User: What surface does this nanobody cover on its target, the TrbG/VirB9 family P-type conjugative transfer protein from Xylella fastidiosa?

Target sequence: DYVVSGSARWKPVRVYNDGRKTIIEMPSKMQQSEAPALLVVHKDASLFKDDETQMVNYRVQDARYIVDTIFDKAILVSGVGSSQQKVTITRGN

Starting nanobody: QVQLVETGGGSVQAGDSLTLSCAASERNVIIIKLGWYRQVPGKEREPVAALEVLLEKTNYADSVEGRFTISRDNAKNTMYLRMSSLKPEDTAVYYCAADVPIGQGKSEIYWGQGTQVTVSS

Predicted complex (target, then binder):
Amino acid sequence: DYVVSGSARWKPVRVYNDGRKTIIEMPSKMQQSEAPALLVVHKDASLFKDDETQMVNYRVQDARYIVDTIFDKAILVSGVGSSQQKVTITRGN
Amino acid sequence: QVQLVETGGGSVQAGDSLTLSCAASERNVIIIKLGWYRQVPGKEREPVAALEVLLEKTNYADSVEGRFTISRDNAKNTMYLRMSSLKPEDTAVYYCAADVPIGQGKSEIYWGQGTQVTVSS
Repeated sequence: DYVVSGSARWKPVRVYNDGRKTIIEMPSKMQQSEAPALLVVHKDASLFKDDETQMVNYRVQDARYIVDTIFDKAILVSGVGSSQQKVTITRGN
Repeated sequence: QVQLVETGGGSVQAGDSLTLSCAASERNVIIIKLGWYRQVPGKEREPVAALEVLLEKTNYADSVEGRFTISRDNAKNTMYLRMSSLKPEDTAVYYCAADVPIGQGKSEIYWGQGTQVTVSS
């Protein structure tokens, strides 16, 4: 159902939803200091007619992100400058 | 905390070009969106152009598409708005803004103080 792209060491190992929430399972050895920020990509919720990133409500428990919505595309980002890493999650059919 | 400073405003004639600059004071934050907004007295501030940083996509309001270009120089931590074919209706105070994650699914929008652009005739 989901395609995960990117090369970060904290790349999700599994992504699924239960019809209401999305669960993003991170590697069990991911350290708290590595925890990326999650942004959901939406098409045209404003004057601009192209994709926009938005913050969504989520919580992190036991190396899982519990996201209070189902999304088609999301980005996980950690770090700044040359150390920044980005992983993209896309929902398939 | 991010401080944004706009420069490059001024008075020009219709048809002229101007480039606005927005310099950011902080380099150790993740910026997810950069944008230019404008405000005419008595009206609400409206979006003009945005750079979706993580998507590497630019978005424009219909009224400026094809005439304005947003860009960023990461080395200088500076964003630009190149405005060409200016019209009197482009007259406004222009603000730059940066959207910055502050933790746990929340973000904060930081605004500059604005720079006046006036287009005559």

Advisor: It covers a hydrophobic patch that includes the target's Leu39, Val41, Ile75 and Val77, and a neighbouring stretch from Leu47 to Met55 that carries the aromatic Phe48 and the acidic Asp50, Asp51 and Glu52. All structures and outcomes here are a structural model's predictions, plausible but untested by experiment. Residues are numbered sequentially along each chain, without an antibody numbering scheme.

User: Is mutating the nanobody's glycine 105 to valine likely to strengthen binding?

Advisor: No, it is probably neutral. Gly105, in CDR3, only grazes the target's Met55, Val56 and Tyr58. Valine rests against target Asn57, and binder Gln104 gains a hydrogen bond to the backbone of target Tyr58, but these contacts apparently add little. The starting design remains the parent sequence, the best so far, on which the next mutant is built.

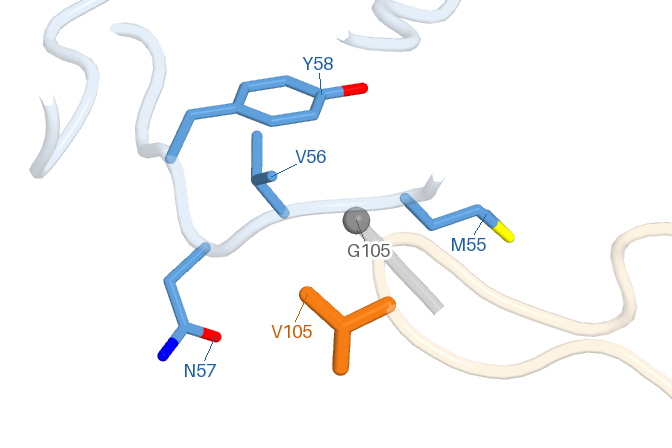
Glycine 105 to valine near target Met55, Val56, Asn57 and Tyr58, with the old side chain gray, the new one orange and the target's residues blue. Dashes in these pictures mark polar contacts in a single prediction; the description keeps to bonds found in a majority of the models.

User: I'm worried glutamate 52 to serine might wreck binding. Should I be?

Advisor: Yes, binding is predicted to worsen sharply. The binder's Glu52, in CDR2, lies against the target's own Glu52, an awkward pairing of like charges, but it also hydrogen bonds to the backbone and side chain of target Thr53. With serine, the model finds no reliable binding arrangement. Serine is probably too short to make those bonds, and their loss may outweigh any relief from repulsion.

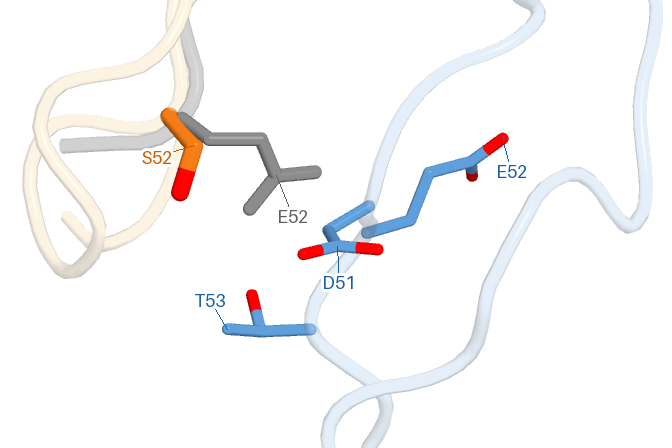
Glutamate 52 to serine, laid onto the earlier design's pose, beside target Asp51, Glu52 and Thr53.

User: Should a mutant with isoleucine 30 to serine and isoleucine 32 to tryptophan keep, gain or lose binding?

Advisor: It is likely to lose binding, and the parent sequence stays. In CDR1, Ile30 sits against the target's Val77 and Gly79, and Ile32 against its Leu39 and Met55. The mutant's placement is uncertain. Serine removes hydrophobic surface and tryptophan may not fit, but either could be responsible.

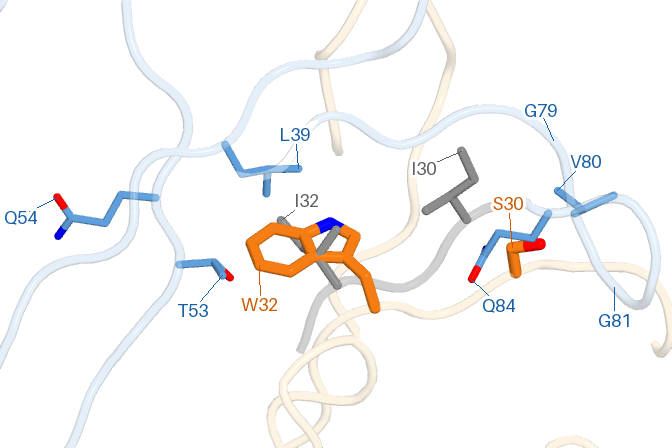
Isoleucine 30 to serine and isoleucine 32 to tryptophan, laid onto the earlier design's pose, near target Leu39, Thr53, Gly79 and Val80.

User: Does the glutamate 52 to asparagine mutant bind more tightly than the parent sequence?

Advisor: No, predicted binding is much weaker, with no dependable docking. Asparagine can form hydrogen bonds, but like serine it is uncharged and shorter than glutamate. The bonds to target Thr53 seem to need glutamate's reach, its carboxylate or both.

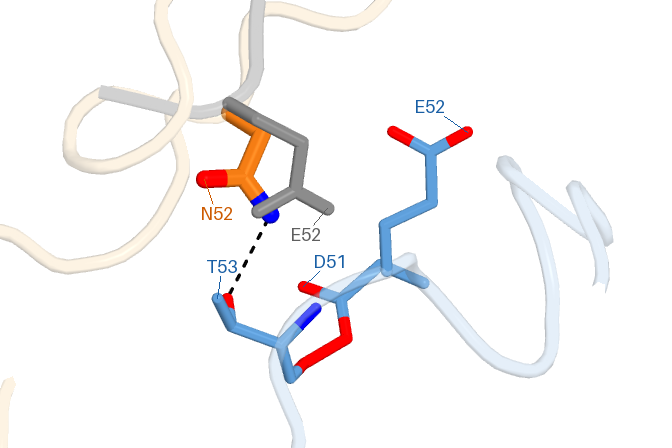
Glutamate 52 to asparagine beside target Asp51, Glu52 and Thr53.

User: Are isoleucine 32 to leucine and lysine 106 to glycine together likely to strengthen binding?

Advisor: No, they probably weaken it, and the model cannot place this mutant with confidence. Leucine branches differently from isoleucine, which could spoil the fit against target Leu39 and Met55. Lys106 only brushes target Met55, but a glycine there could loosen CDR3. The two effects cannot be separated.

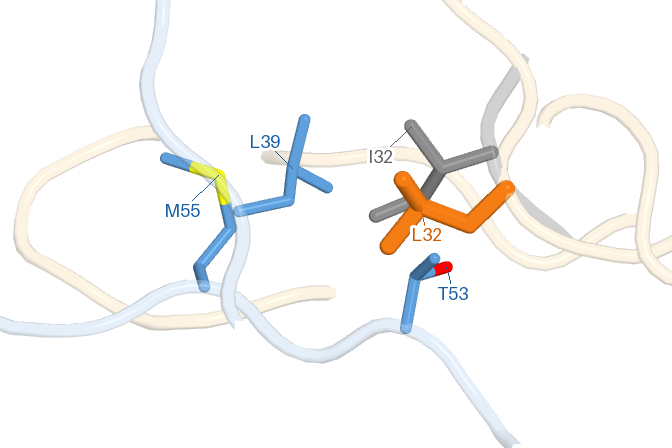
Isoleucine 32 to leucine near target Leu39, Thr53 and Met55.

User: Should I worry about leucine 55 to valine with serine 107 to proline?

Advisor: Yes, binding is expected to fall steeply, and no clear complex emerges. Leu55, in CDR2, nestles among the target's Val41, Asp51, Glu52, Thr53 and Ile75, a space the shorter valine may fail to fill. Ser107 hardly meets target Met55, though proline could distort CDR3, so either mutation may contribute.

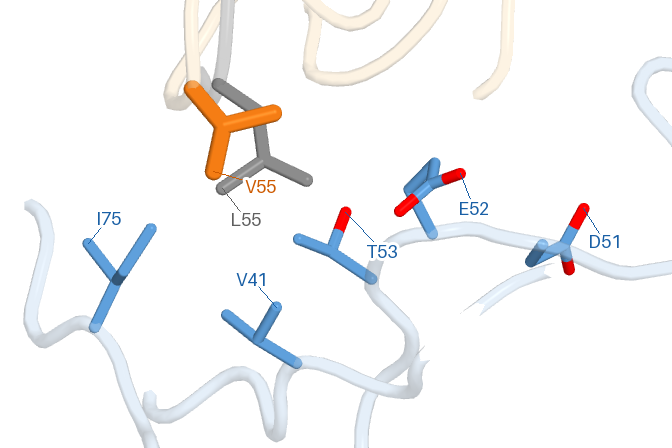
Leucine 55 to valine among target Val41, Asp51, Glu52, Thr53 and Ile75.

User: Is glutamine 104 to proline expected to keep, gain or lose binding?

Advisor: It is likely to gain binding, and this mutant becomes the parent sequence. Gln104, in CDR3, makes only glancing contact with the target's Tyr58, whereas proline settles against it. Proline rings pair well with aromatic side chains, and the stiffer backbone may also steady the loop.

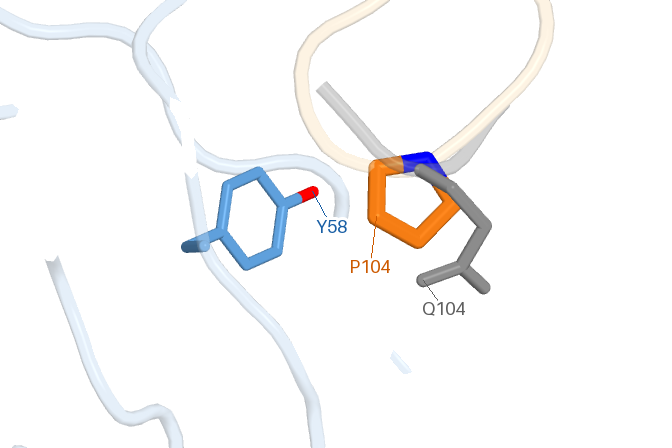
Glutamine 104 to proline beside target Tyr58.

User: With asparagine 28 to leucine and leucine 55 to asparagine, does the nanobody bind more tightly?

Advisor: No, modelled binding is far weaker, and the docking is unresolved. Asn28, in CDR1, merely skims the target's Val80, while Leu55 is lodged against its Val41 and Asp51 through Thr53. A polar amide in that partly hydrophobic space is the likelier cause, although neither mutation appears alone.

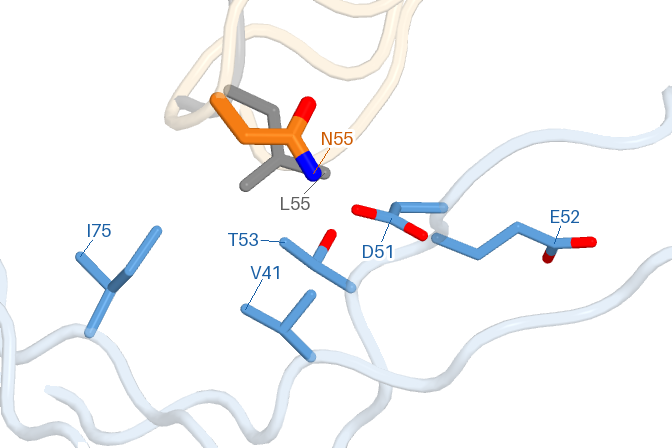
Leucine 55 to asparagine, laid onto the earlier design's pose, among target Val41, Asp51, Glu52, Thr53 and Ile75.

User: Is lysine 33 to arginine likely to strengthen binding?

Advisor: Yes, likely, and it joins Pro104 in the parent sequence. Lys33, in CDR1, forms a salt bridge with the target's Glu52. Arginine keeps it and adds a hydrogen bond to the backbone of target Thr53. Its broad guanidinium group can serve several partners at once, which plausibly explains the gain.

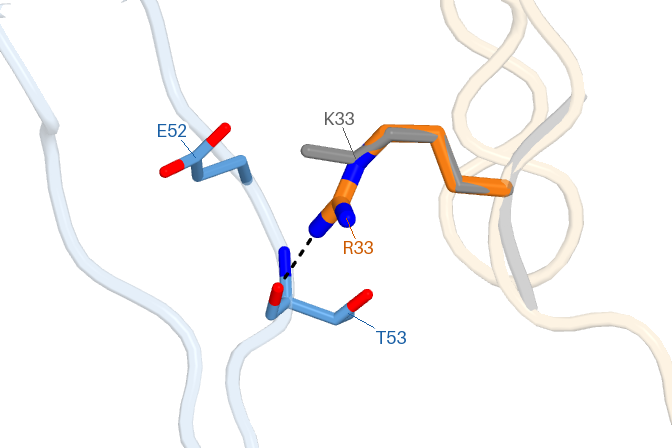
Lysine 33 to arginine beside target Glu52 and Thr53.

User: Could isoleucine 32 to tyrosine with proline 104 to leucine wreck binding?

Advisor: Yes, a large loss is predicted, with no trustworthy placement. The pair alters both Ile32's contact with target Leu39 and Pro104's with target Tyr58. Tyrosine may be too bulky, and leucine gives up proline's rigidity. Tryptophan, leucine and tyrosine at position 32 all occur in mutants that score worse, but always alongside another mutation.

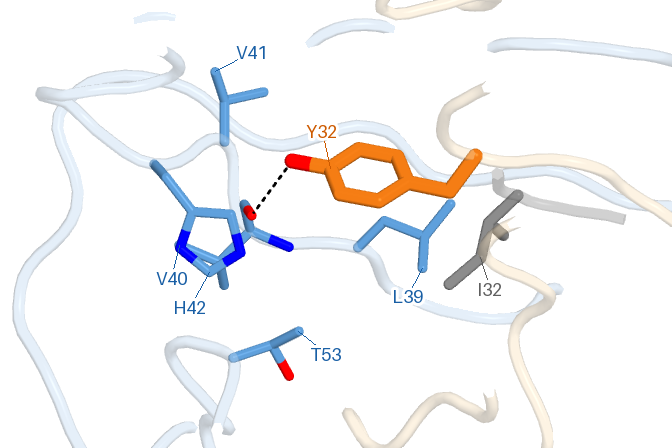
Isoleucine 32 to tyrosine near target Leu39, Val41 and Thr53.

User: Would lysine 57 to phenylalanine with glycine 103 to alanine keep, gain or lose binding?

Advisor: It is likely to lose a great deal, and the model settles on no convincing complex. Lys57, in CDR2, forms a salt bridge with the target's Asp50, which phenylalanine cannot do. Gly103 has only a faint contact with target Met55. The lost charge is the more obvious explanation, though alanine could also affect the shape of CDR3.

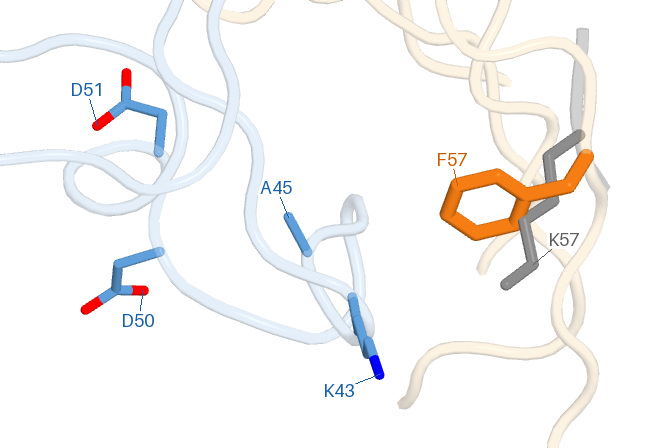
Lysine 57 to phenylalanine near target Asp50 and Asp51.

User: Does combining glutamate 52 to asparagine with glycine 105 to leucine give tighter binding than the parent sequence?

Advisor: No, computed binding is much weaker, and the binder's position is uncertain. Asparagine 52 causes a similar drop by itself, so disrupting the hydrogen bonds to target Thr53 is probably enough to explain this. Little can be inferred about leucine in place of Gly105, which lies lightly against target Met55, Val56 and Tyr58.

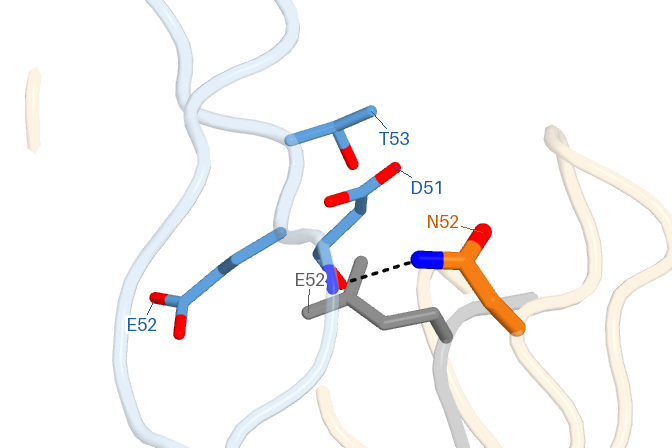
Glutamate 52 to asparagine next to target Asp51, Glu52 and Thr53.

User: Are proline 101 to leucine and glycine 103 to asparagine likely to strengthen binding?

Advisor: Yes, likely, and both enter the parent sequence. In CDR3, Pro101 touches the target's Ala37, whereas leucine lies against its Met55, a good hydrophobic partner. Asn103 has no lasting target contact, where glycine grazed Met55. Elsewhere, binder Ile30 gains contact with target Gly79, binder Leu55 with target Ile75, and binder Glu56 forms a salt bridge with target Lys86, while Pro104 loses its packing against target Tyr58. The gain may reflect small adjustments across the interface and cannot be assigned to one mutation.

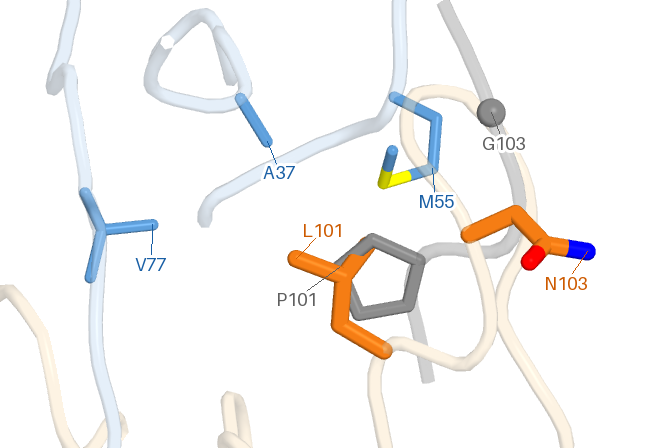
Proline 101 to leucine and glycine 103 to asparagine near target Ala37, Met55 and Val77.

User: Is lysine 106 to alanine a cause for worry?

Advisor: No, it seems to leave predicted binding alone. Lysine and alanine both just brush the target's Met55, suggesting that the long charged side chain contributes little. The parent sequence keeps Lys106.

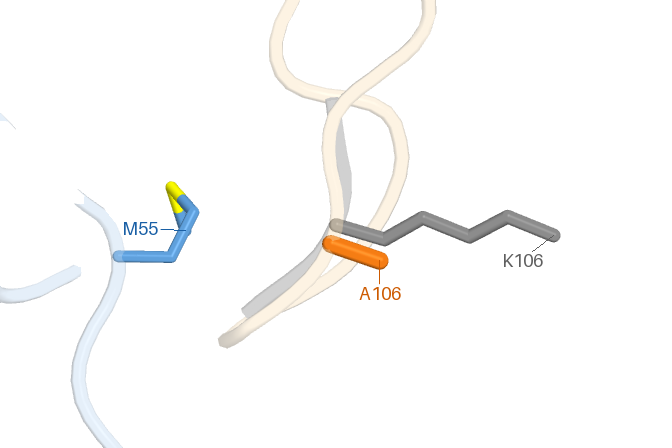
Lysine 106 to alanine beside target Met55.

User: Is leucine 54 to phenylalanine with leucine 55 to alanine expected to keep, gain or lose binding?

Advisor: It is likely to lose binding heavily. Leu54, in CDR2, rests on the target's Ile75 and Val77, with a backbone hydrogen bond to its Lys86. Phenylalanine keeps these and adds packing against target Leu39, Gln84 and Lys86. Ala55, however, retains only target Val41, losing Asp51, Glu52, Thr53 and Ile75.

The nanobody also shifts. Its Arg33 picks up target Phe48 and Gln54 but loses the bond to target Thr53, and its Tyr37 bonds to the backbone of target Phe48 as its Pro47 leaves that residue. The new contacts apparently cannot compensate. Emptying Leu55's space is a plausible cause, though phenylalanine may also push the binder aside.

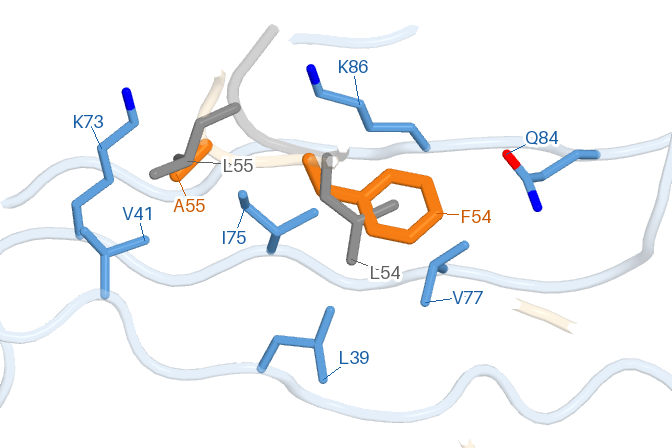
Leucine 54 to phenylalanine and leucine 55 to alanine among target Leu39, Val41, Ile75, Val77, Gln84 and Lys86.

User: Does the mutant with glycine 105 to phenylalanine and lysine 106 to alanine bind more tightly than the parent sequence?

Advisor: Yes, it is predicted to, and both mutations are kept. Gly105 scarcely reaches target Met55, whereas phenylalanine lies against target Tyr58. Binder Pro104 also gains contact with target Ala37 and a backbone hydrogen bond to Tyr58. Ala106 still only brushes target Met55 and is about neutral alone, so phenylalanine probably drives the gain. Its ring may suit Tyr58 in a way the smaller valine does not, although valine's mutant has a different parent.

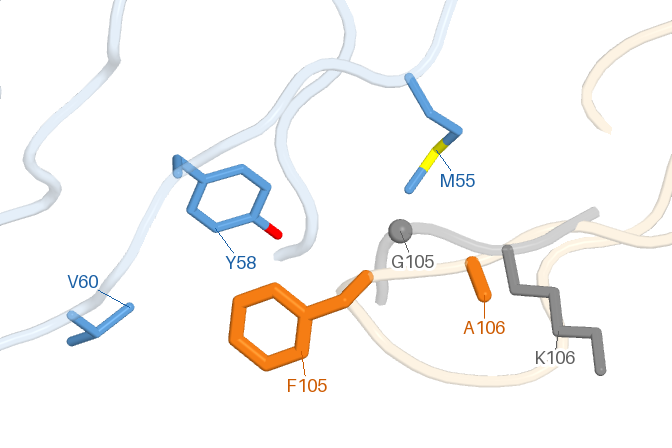
Glycine 105 to phenylalanine and lysine 106 to alanine near target Met55, Tyr58 and Val60.

User: Are lysine 57 to arginine and serine 107 to alanine likely to strengthen binding?

Advisor: Yes, likely, and both are carried forward. Lys57 pairs with the target's Asp50, while arginine bridges Asp50 and Asp51 and lies against the latter, despite nearing the positive target Lys73. Ala107 sits against target Met55, which serine only skimmed, and binder Asn59 gains a hydrogen bond to target Asp50. Fuller charge pairing and better hydrophobic contact may both help.

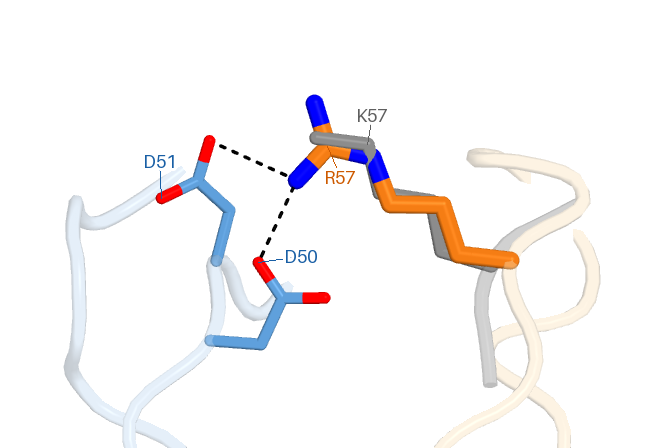
Lysine 57 to arginine beside target Asp50 and Asp51.

User: Which design is best overall, and what does this target want from a binder?

Advisor: That last mutant is best, with a confidently modelled interface and far better predicted binding than the start. It carries Arg33, Arg57, Leu101, Asn103, Pro104, Phe105, Ala106 and Ala107.

Final nanobody: QVQLVETGGGSVQAGDSLTLSCAASERNVIIIRLGWYRQVPGKEREPVAALEVLLERTNYADSVEGRFTISRDNAKNTMYLRMSSLKPEDTAVYYCAADVLINPFAAEIYWGQGTQVTVSS

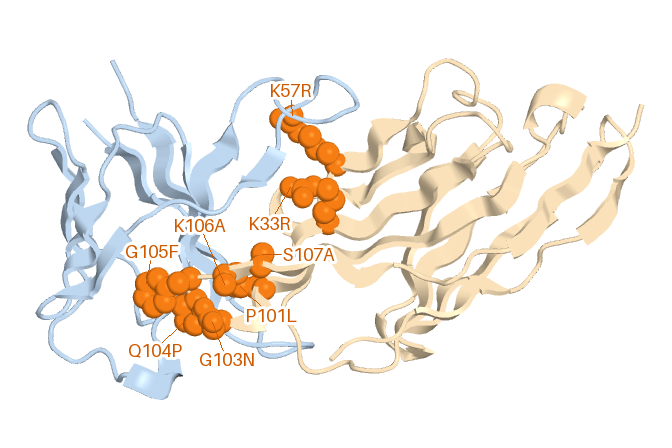
The whole final complex, with the target pale blue, the binder pale orange and side chains that differ from the start as orange spheres.

The predictions favor positive side chains facing the target's acidic stretch, with binder Arg33 at target Glu52 and binder Arg57 at target Asp50 and Asp51. They also favor keeping the binder's Glu52 for its hydrogen bonds to target Thr53, despite the like charge nearby.

On the hydrophobic patch they favor the binder's original aliphatic residues: Ile30 and Leu54 at target Val77, Ile32 at target Leu39, and Leu55 at target Val41. Binder Pro47, Ala50 and Asn59 cover target Phe48. In CDR3 they favor nonpolar contacts, with Leu101 and Ala107 at target Met55, and a rigid Pro104 and aromatic Phe105 at target Tyr58.

The clearest thing to avoid is a shorter, uncharged residue at binder position 52. On the less direct evidence of paired mutations, the predictions also disfavor a smaller or polar residue at 55, replacing Ile32, and losing the positive charge at 57.